A protein surface that mixes oily and aromatic side chains with charged ones poses a chemical problem: a binder has to cover the nonpolar patches without leaving buried polar groups unpaired. Here that surface spans helices and loops of a bacterial P63C domain-containing protein, and the binder is a helical minibinder of 63 residues. All structures and binding effects described here come from computed models of the complex, not from measurement.

Target sequence: MRQQVINNEREKDELQQILRKYISEELLPWQKRFPDIFYKELFRLNGWDYTVKGIQKRPGVVGTWTNKLIYEQLPKGVLEELRNNIPKSESGNSTARYHQLLTDDIGSPHLTAQINQIVTLFQLSDNMKEMWNNFQKLKLRQSGQLDLPFSFDSKGHTKEN

Starting binder: MEKLKRFLRSLPPEERREAIELVEEIAGIQYYLLRIEYEGDEEILEYFRRWMEDFIREVREDR

Modelled complex:
């Protein structure tokens, strides 16, 4: 690690970002349902810190966006089938099934395709309001016809009040 | 996962401590996101927690 006063601070930040990316990528295989990039981009579009505290501060808002953008967009019956594939508590077998859920792709092709589509919309957008408008264009519906329980501030971020 | 453990264990002590802090931060992020995704399923959340605790312990044990 090379260090000089100001250059060391920039190089240290860059090294930590590289280490964070490497660590996150190595942990990704056990997190197949929603890839790290989905949440990271959701937070970017809202100006939220992607940290433990940032997530703890707004679990309801994050869950509502996930439900609106992903689960509500799945064909009828697919969500029910996904819920039926989640293991029920039983002795012994539950541990092996939880390991499989965390390390393998457990989603239907519909879930995976929807998540990937939304990540693409996130990456094309500069803020959450723009992403929502692009999402509505994709769904070929009038602005405001989709039921959205959020409003946006002047920066295009989701209002949390 | 085994490649990441070998890499982290190969780091000098100060760098390894800093990298473990990053692992702990990332694991914390993943845990609280899993709480959103699997709300009310304490068995899967406990499995994840134990799995990450074992990972961090194994990296530290080359101290």

Each trial changes the parent, meaning the best design so far, and is compared with it. Changes always refer to binder positions.

Trial 1. Binder Gln30, in helix 2, hydrogen-bonds to target Gln31 and Asp36, while Glu61, near the binder's end, has no steady contact. What does Q30L + E61R do?

Prediction: The pair is expected to reduce affinity. Leu30 only packs against target Lys32, Arg61 finds no partner, and the binder shifts. Losing the glutamine's hydrogen bonds is the likely cost.

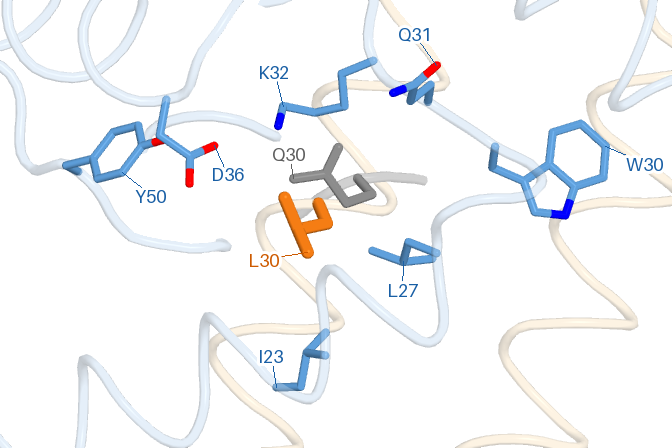
Q30L is shown near target Gln31, Lys32 and Asp36, with the old side chain gray, the new one orange and target residues blue. Each close-up shows one of several predicted models, with close polar atoms joined by dashes; only those that persist from model to model count as bonds in the text.

Trial 2. In binder helix 2, Val23 touches target Ile23, and Leu33 lies against target Tyr39, Tyr50 and Ile55. How does V23P + L33N fare?

Prediction: A large drop in affinity is expected, and no reliable binding arrangement emerges. Proline can disrupt a helix and asparagine is a poor match for a nonpolar patch, so either could be responsible.

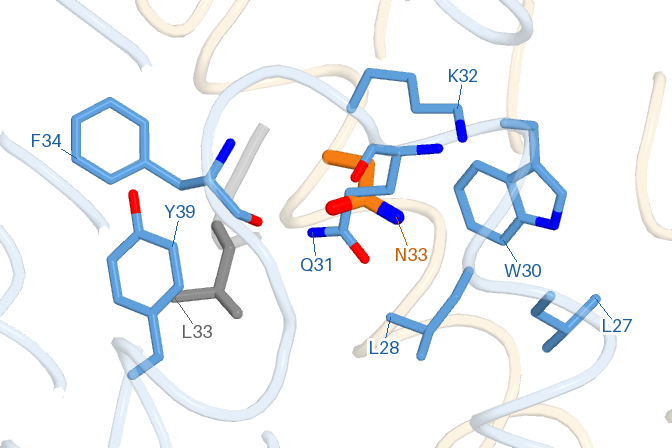
L33N is laid onto the parent's pose, near target Lys32, Phe34 and Tyr39.

Trial 3. Phe7 in binder helix 1 rests on target Leu19 and Tyr22, and Ile29 in helix 2 meets target Tyr50, Thr51 and Ile55. What follows from F7P + I29L?

Prediction: These changes are expected to reduce affinity, leaving the binder's placement uncertain. Proline removes an aromatic ring and may distort helix 1, while leucine branches differently from isoleucine and may fit less well.

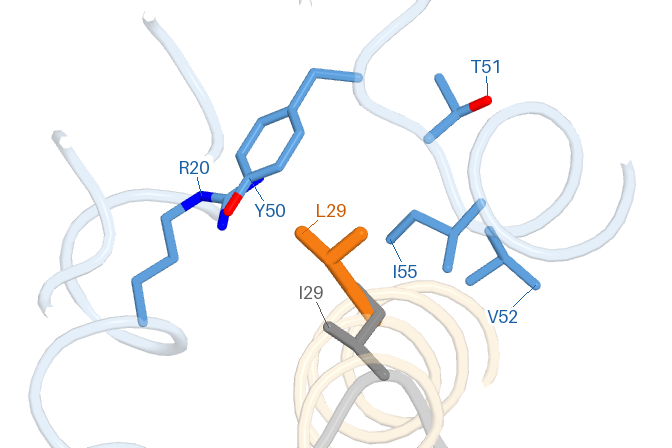
I29L is shown with target Tyr50, Thr51, Val52 and Ile55.

Trial 4. Binder Glu25, in helix 2, forms a salt bridge with target Arg20, and binder Phe7 covers target Leu19 and Tyr22. What is the effect of F7I + E25V?

Prediction: Affinity is expected to fall sharply, with no trustworthy model of the complex. Valine cannot pair with arginine, and isoleucine lacks the ring's broad face. Both losses plausibly contribute.

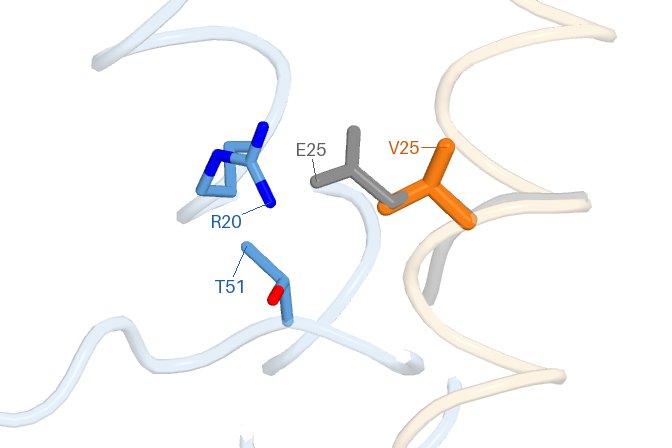
E25V is laid onto the parent's pose, beside target Arg20 and Thr51.

Trial 5. Ile36 in binder helix 2 sits against target Pro59 and Val62, and Asp41 in the following loop hydrogen-bonds to target Tyr98. What happens with I36L + D41V?

Prediction: The variant is expected to lose much affinity, and it cannot be placed with confidence. Valine gives up hydrogen bonding and may suit the loop poorly, while leucine may alter a close fit.

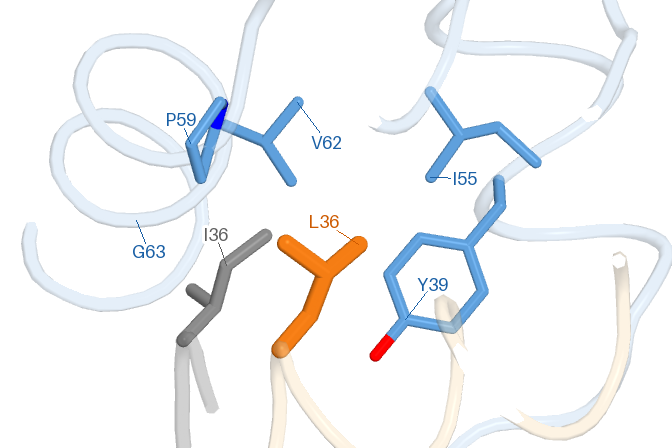
I36L appears among target Tyr39, Ile55, Pro59 and Val62.

Trial 6. Binder Asp41 hydrogen-bonds to target Tyr98, and Ile44 in binder helix 3 contacts target Tyr98, Leu101 and Leu102. How does D41Y + I44F compare with the parent?

Prediction: It is expected to reduce affinity. The binder shifts, with both new rings against target Tyr98 and Phe44 also reaching target Trp30. Aromatic packing apparently fails to repay the lost hydrogen bond and leucine contacts.

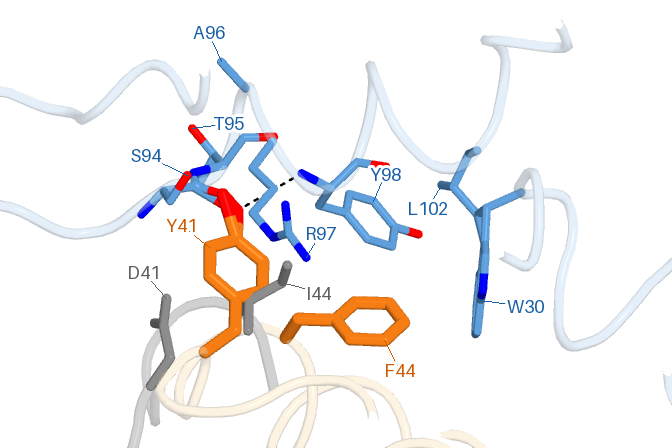
D41Y + I44F is shown with target Trp30, Thr95, Tyr98 and Leu102.

Trial 7. In binder helix 2, Glu18 grazes target Lys12, while Ile29 packs against target Tyr50, Thr51 and Ile55. What does E18Q + I29E do?

Prediction: The pair is expected to reduce affinity greatly, and the models settle on no clear pose. Position 29 is the likelier cause, since a carboxylate pays heavily for leaving water to face a mostly nonpolar surface.

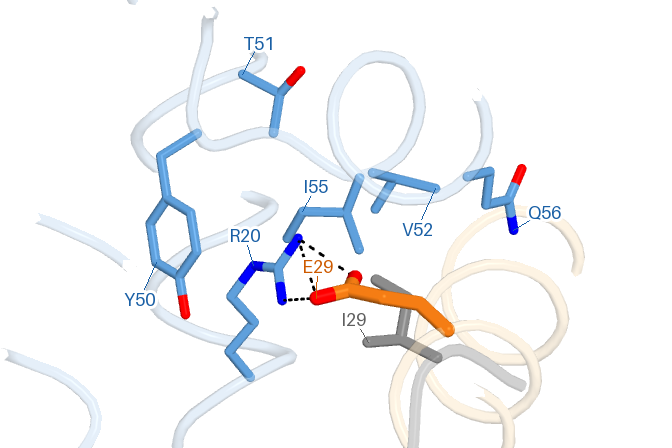
I29E is drawn near target Arg20, Tyr50, Thr51 and Ile55.

Trial 8. Binder Val23 contacts target Ile23, and Phe48 in binder helix 3 leans on target Trp30. What comes of V23Y + F48E?

Prediction: Much weaker binding is expected, with no dependable placement. Tyrosine may be too bulky for the valine's space, and glutamate trades ring-to-ring packing for a charge.

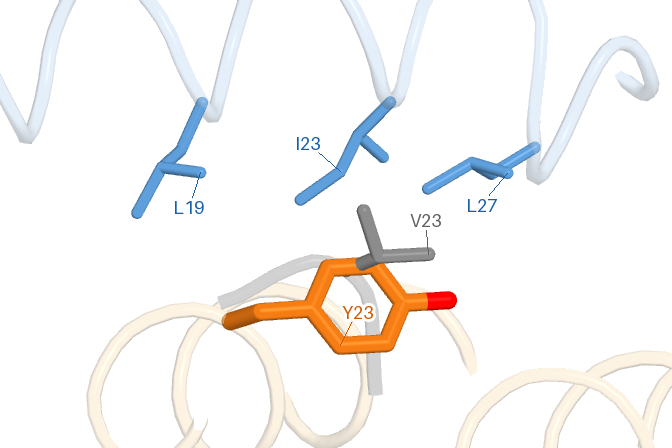
V23Y is shown with target Leu19, Ile23 and Leu27.

Trial 9. Late in binder helix 2, Glu37 packs on target Phe34 and hydrogen-bonds to target Tyr39, while Tyr38 lies along target Arg33. How does E37Q + Y38F fare?

Prediction: Affinity is expected to decrease, and the pose becomes uncertain. Both changes nearly preserve shape, which suggests that the glutamate's charge, the tyrosine's hydroxyl or both matter here.

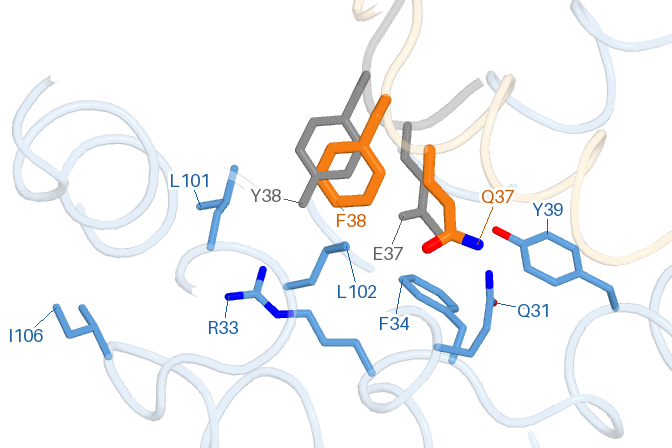
E37Q + Y38F appears beside target Gln31, Arg33, Phe34 and Tyr39.

Trial 10. Binder Phe7 touches target Leu19 and Tyr22. Tyr32 in binder helix 2 covers target Val52, Ile55 and Gln56, hydrogen-bonding to the last. What follows from F7Y + Y32K?

Prediction: The changes are expected to reduce affinity. In a shifted pose, Tyr7 also reaches target Leu15 and Ile18. Lys32 keeps the tyrosine's neighbors but loses its hydrogen bond and flat ring, which probably accounts for the decline.

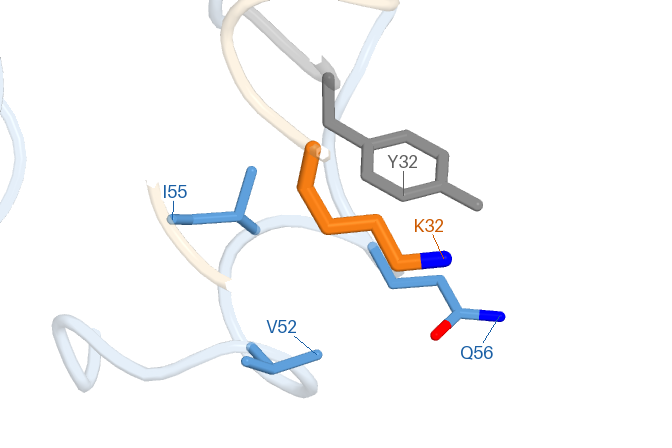
Y32K is shown against target Val52, Ile55 and Gln56.

Trial 11. Binder Leu33 nestles against target Tyr39, Tyr50 and Ile55, and binder Asp41 hydrogen-bonds to target Tyr98. What is the effect of L33K + D41Y?

Prediction: A steep loss of affinity is expected, without a credible bound arrangement. D41Y still allowed a defined pose in trial 6, so suspicion falls on lysine, which brings a charge to a nonpolar patch.

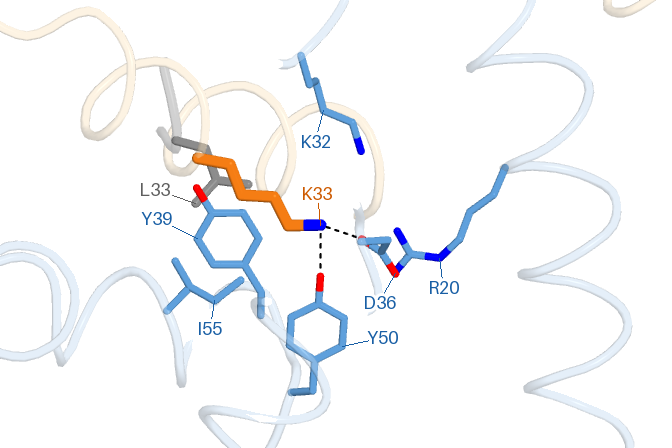
L33K is drawn with target Asp36, Tyr39, Tyr50 and Ile55.

Trial 12. Binder Ile36 meets target Pro59 and Val62, and Glu43 in binder helix 3 packs against and hydrogen-bonds to target Tyr98. What happens with I36G + E43K?

Prediction: This is expected to reduce affinity severely, and the binder has no well-defined position. Glycine removes the packing side chain and can loosen a helix. The charge reversal may add to the cost.

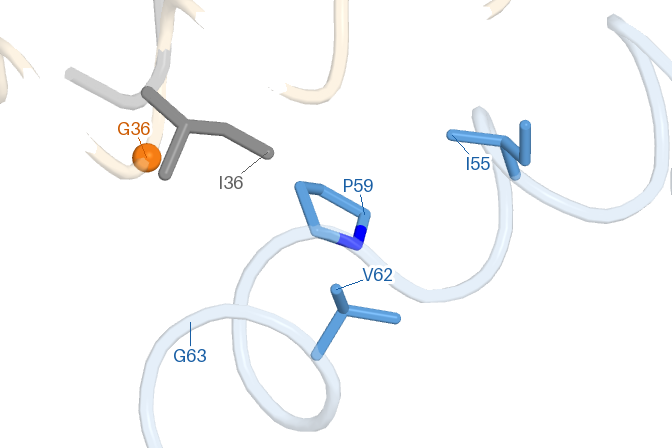
I36G is shown opposite target Ile55, Pro59, Val62 and Gly63.

Trial 13. Binder Gln30 hydrogen-bonds to target Gln31 and Asp36, as binder Asp41 does to target Tyr98. What does Q30I + D41Y do?

Prediction: Expected affinity drops by a wide margin, and no convincing pose remains. Isoleucine, like leucine in trial 1, cannot supply the glutamine's hydrogen bonds, and losing the aspartate as well may compound the damage.

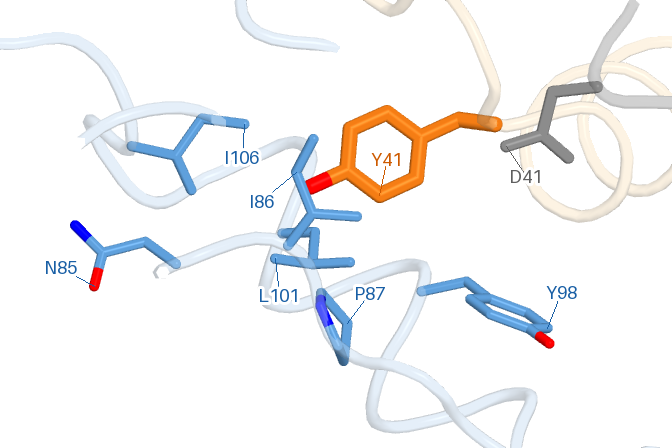
D41Y appears near target Pro87, Tyr98, Leu101 and Ile106.

Trial 14. In binder helix 3, Glu43 packs against and hydrogen-bonds to target Tyr98, and Met52 touches target Leu27. How does E43D + M52Y compare?

Prediction: The pair is expected to enhance affinity greatly, and it becomes the parent. Neither new residue holds a steady target contact. The binder shifts: its Met1 makes a backbone hydrogen bond with target Glu26, its Lys3 meets target Tyr22, and its Phe7 reaches target Leu15, while its Leu4 and Leu22 leave target Ile23. Similar rearrangements occurred in trials 6 and 10, so these contacts do not explain the gain, and neither change can be credited alone.

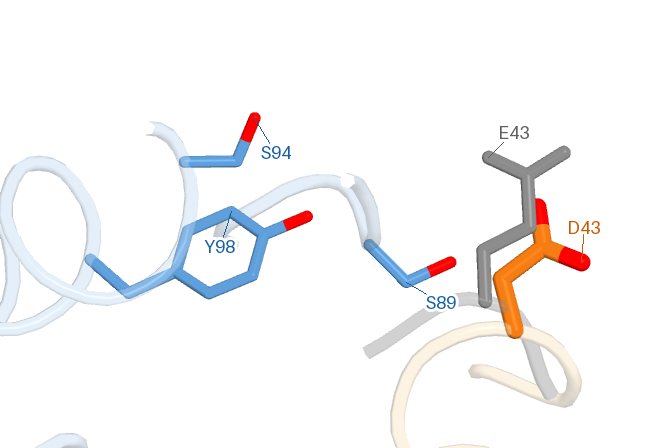
E43D is shown with target Ser89, Ser94 and Tyr98.

Trial 15. In the new parent, Glu15 of binder helix 2 has no steady partner, and Ile29 fits against target Tyr50, Thr51, Val52 and Ile55. What comes of E15R + I29F?

Prediction: Affinity is expected to suffer badly. Arg15 merely brushes target Glu11 and Leu15. Phe29 keeps the same neighbors, but binder Glu25 loses its hold on target Thr51 and Val52, and binder Gln30 loses its hydrogen bond to target Asp36. The larger ring may be wedging the surfaces apart.

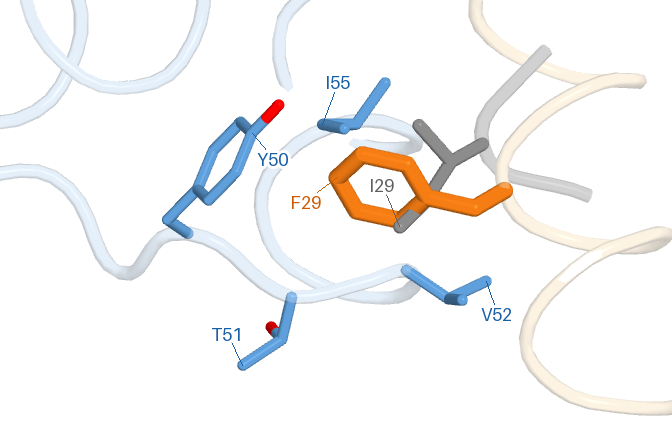
I29F is drawn against target Tyr50, Thr51, Val52 and Ile55.

Trial 16. Leu4 in binder helix 1 packs on target Tyr22, and Ala27 in helix 2 only just reaches target Ile23. What follows from L4M + A27W?

Prediction: The variant is expected to reduce affinity. Both new side chains pack on target Ile23, but the pose moves and binder Glu25 parts from target Thr51. Tryptophan's bulk may be displacing the helix.

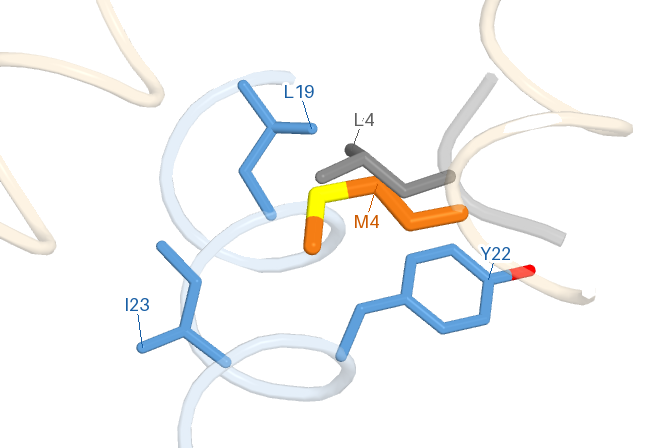
L4M is shown beside target Leu19, Tyr22 and Ile23.

Trial 17. In binder helix 3, Ile44 now lacks any steady contact, and Phe48 rests on target Trp30. What is the effect of I44A + F48Y?

Prediction: These changes are expected to enhance affinity, and both carry forward into a new parent. Ala44 makes no steady contact, Tyr48 stays on target Trp30, and binder Tyr31 joins it there. Trimming an idle side chain while keeping the ring may let the aromatics settle around the tryptophan, though the two effects cannot be separated.

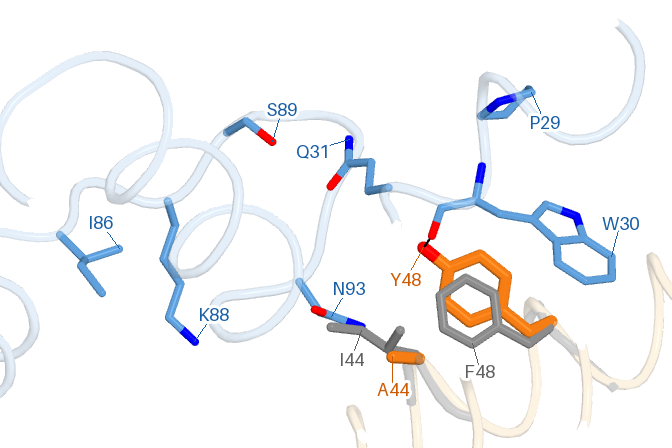
I44A + F48Y appears with target Pro29, Trp30, Gln31 and Asn93.

Trial 18. Binder Leu4 contacts target Tyr22, and Trp51 in binder helix 3 covers target Pro29 and Trp30. How does L4I + W51R fare?

Prediction: Affinity is expected to stay about the same, so the parent is kept. Ile4 adds target Ile23, and Arg51 retains only target Trp30. Binder Lys3 gains a salt bridge to target Glu25, while binder Tyr31 leaves target Trp30. Gains and losses seem to balance.

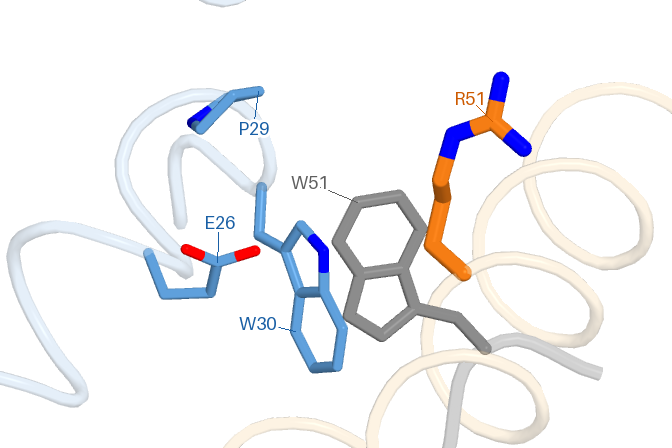
W51R is shown near target Glu26, Pro29 and Trp30.

Trial 19. Binder Val23 lies against target Leu19 and Ile23, and binder Trp51 against target Pro29 and Trp30. What does V23I + W51R do?

Prediction: No appreciable change in affinity is expected, and the parent stands. Both replacements keep their predecessors' contacts. Isoleucine is only slightly larger than valine, and arginine's long chain and flat tip can plausibly stand in for a ring beside tryptophan.

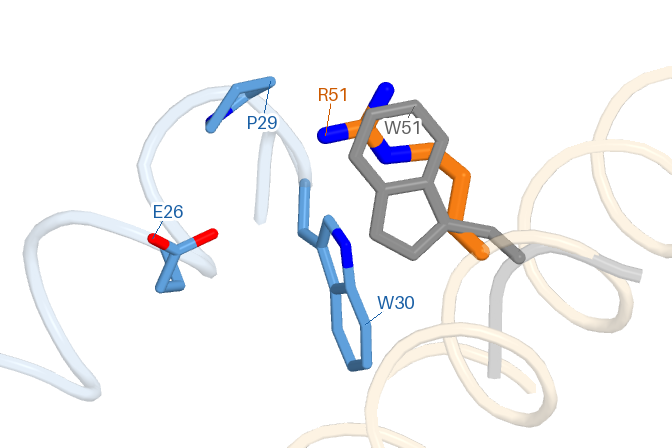
W51R is drawn with target Glu26, Pro29 and Trp30.

The best design is the one from trial 17, carrying E43D + I44A + F48Y + M52Y. Its interface is modelled with confidence, and it is expected to bind far more strongly than the starting binder.

Final binder: MEKLKRFLRSLPPEERREAIELVEEIAGIQYYLLRIEYEGDEDALEYYRRWYEDFIREVREDR

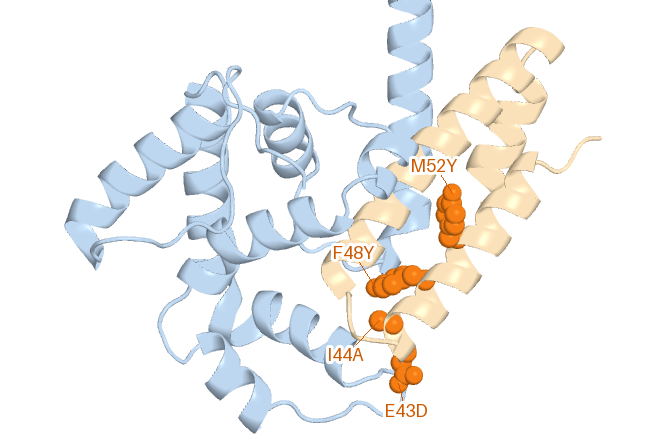
The whole final complex is shown with the target pale blue, the binder pale orange and the side chains that differ from the start as orange spheres.

What does this target want from a binder? Because changes came in pairs, preferences at single positions remain inferences. The predictions favor a helix 2 that carries the interface with closely fitted nonpolar side chains: Ile29 on target Tyr50 and Ile55, Leu33 on target Tyr39, Tyr50 and Ile55, Ile36 on target Pro59 and Val62, and valine or isoleucine at position 23 against target Leu19 and Ile23.

Around that core, they favor keeping the binder's hydrogen-bonding groups. In the final model, Glu25 bonds to the backbone of target Val52, Gln30 to target Lys32 and Asp36, Tyr32 to target Gln56, Glu37 to target Tyr39, Tyr38 to the backbone of target Gln31, and Asp41 to target Thr95.

Aromatic rings suit the flanks. Binder Phe7 covers target Leu15, Ile18, Leu19 and Tyr22, while binder Tyr31, Tyr48, Trp51 and Tyr52 gather around target Trp30. Binder position 51 also tolerates arginine, position 4 tolerates isoleucine, and positions 43 and 44 do well with short side chains.

The predictions disfavor proline or glycine at helical contact positions, polar or charged residues at binder positions 29 and 33, bulky rings at 23, 27 and 29, and nonpolar replacements for the hydrogen-bonding side chains. Even leucine for isoleucine at 29 or 36 deserves caution.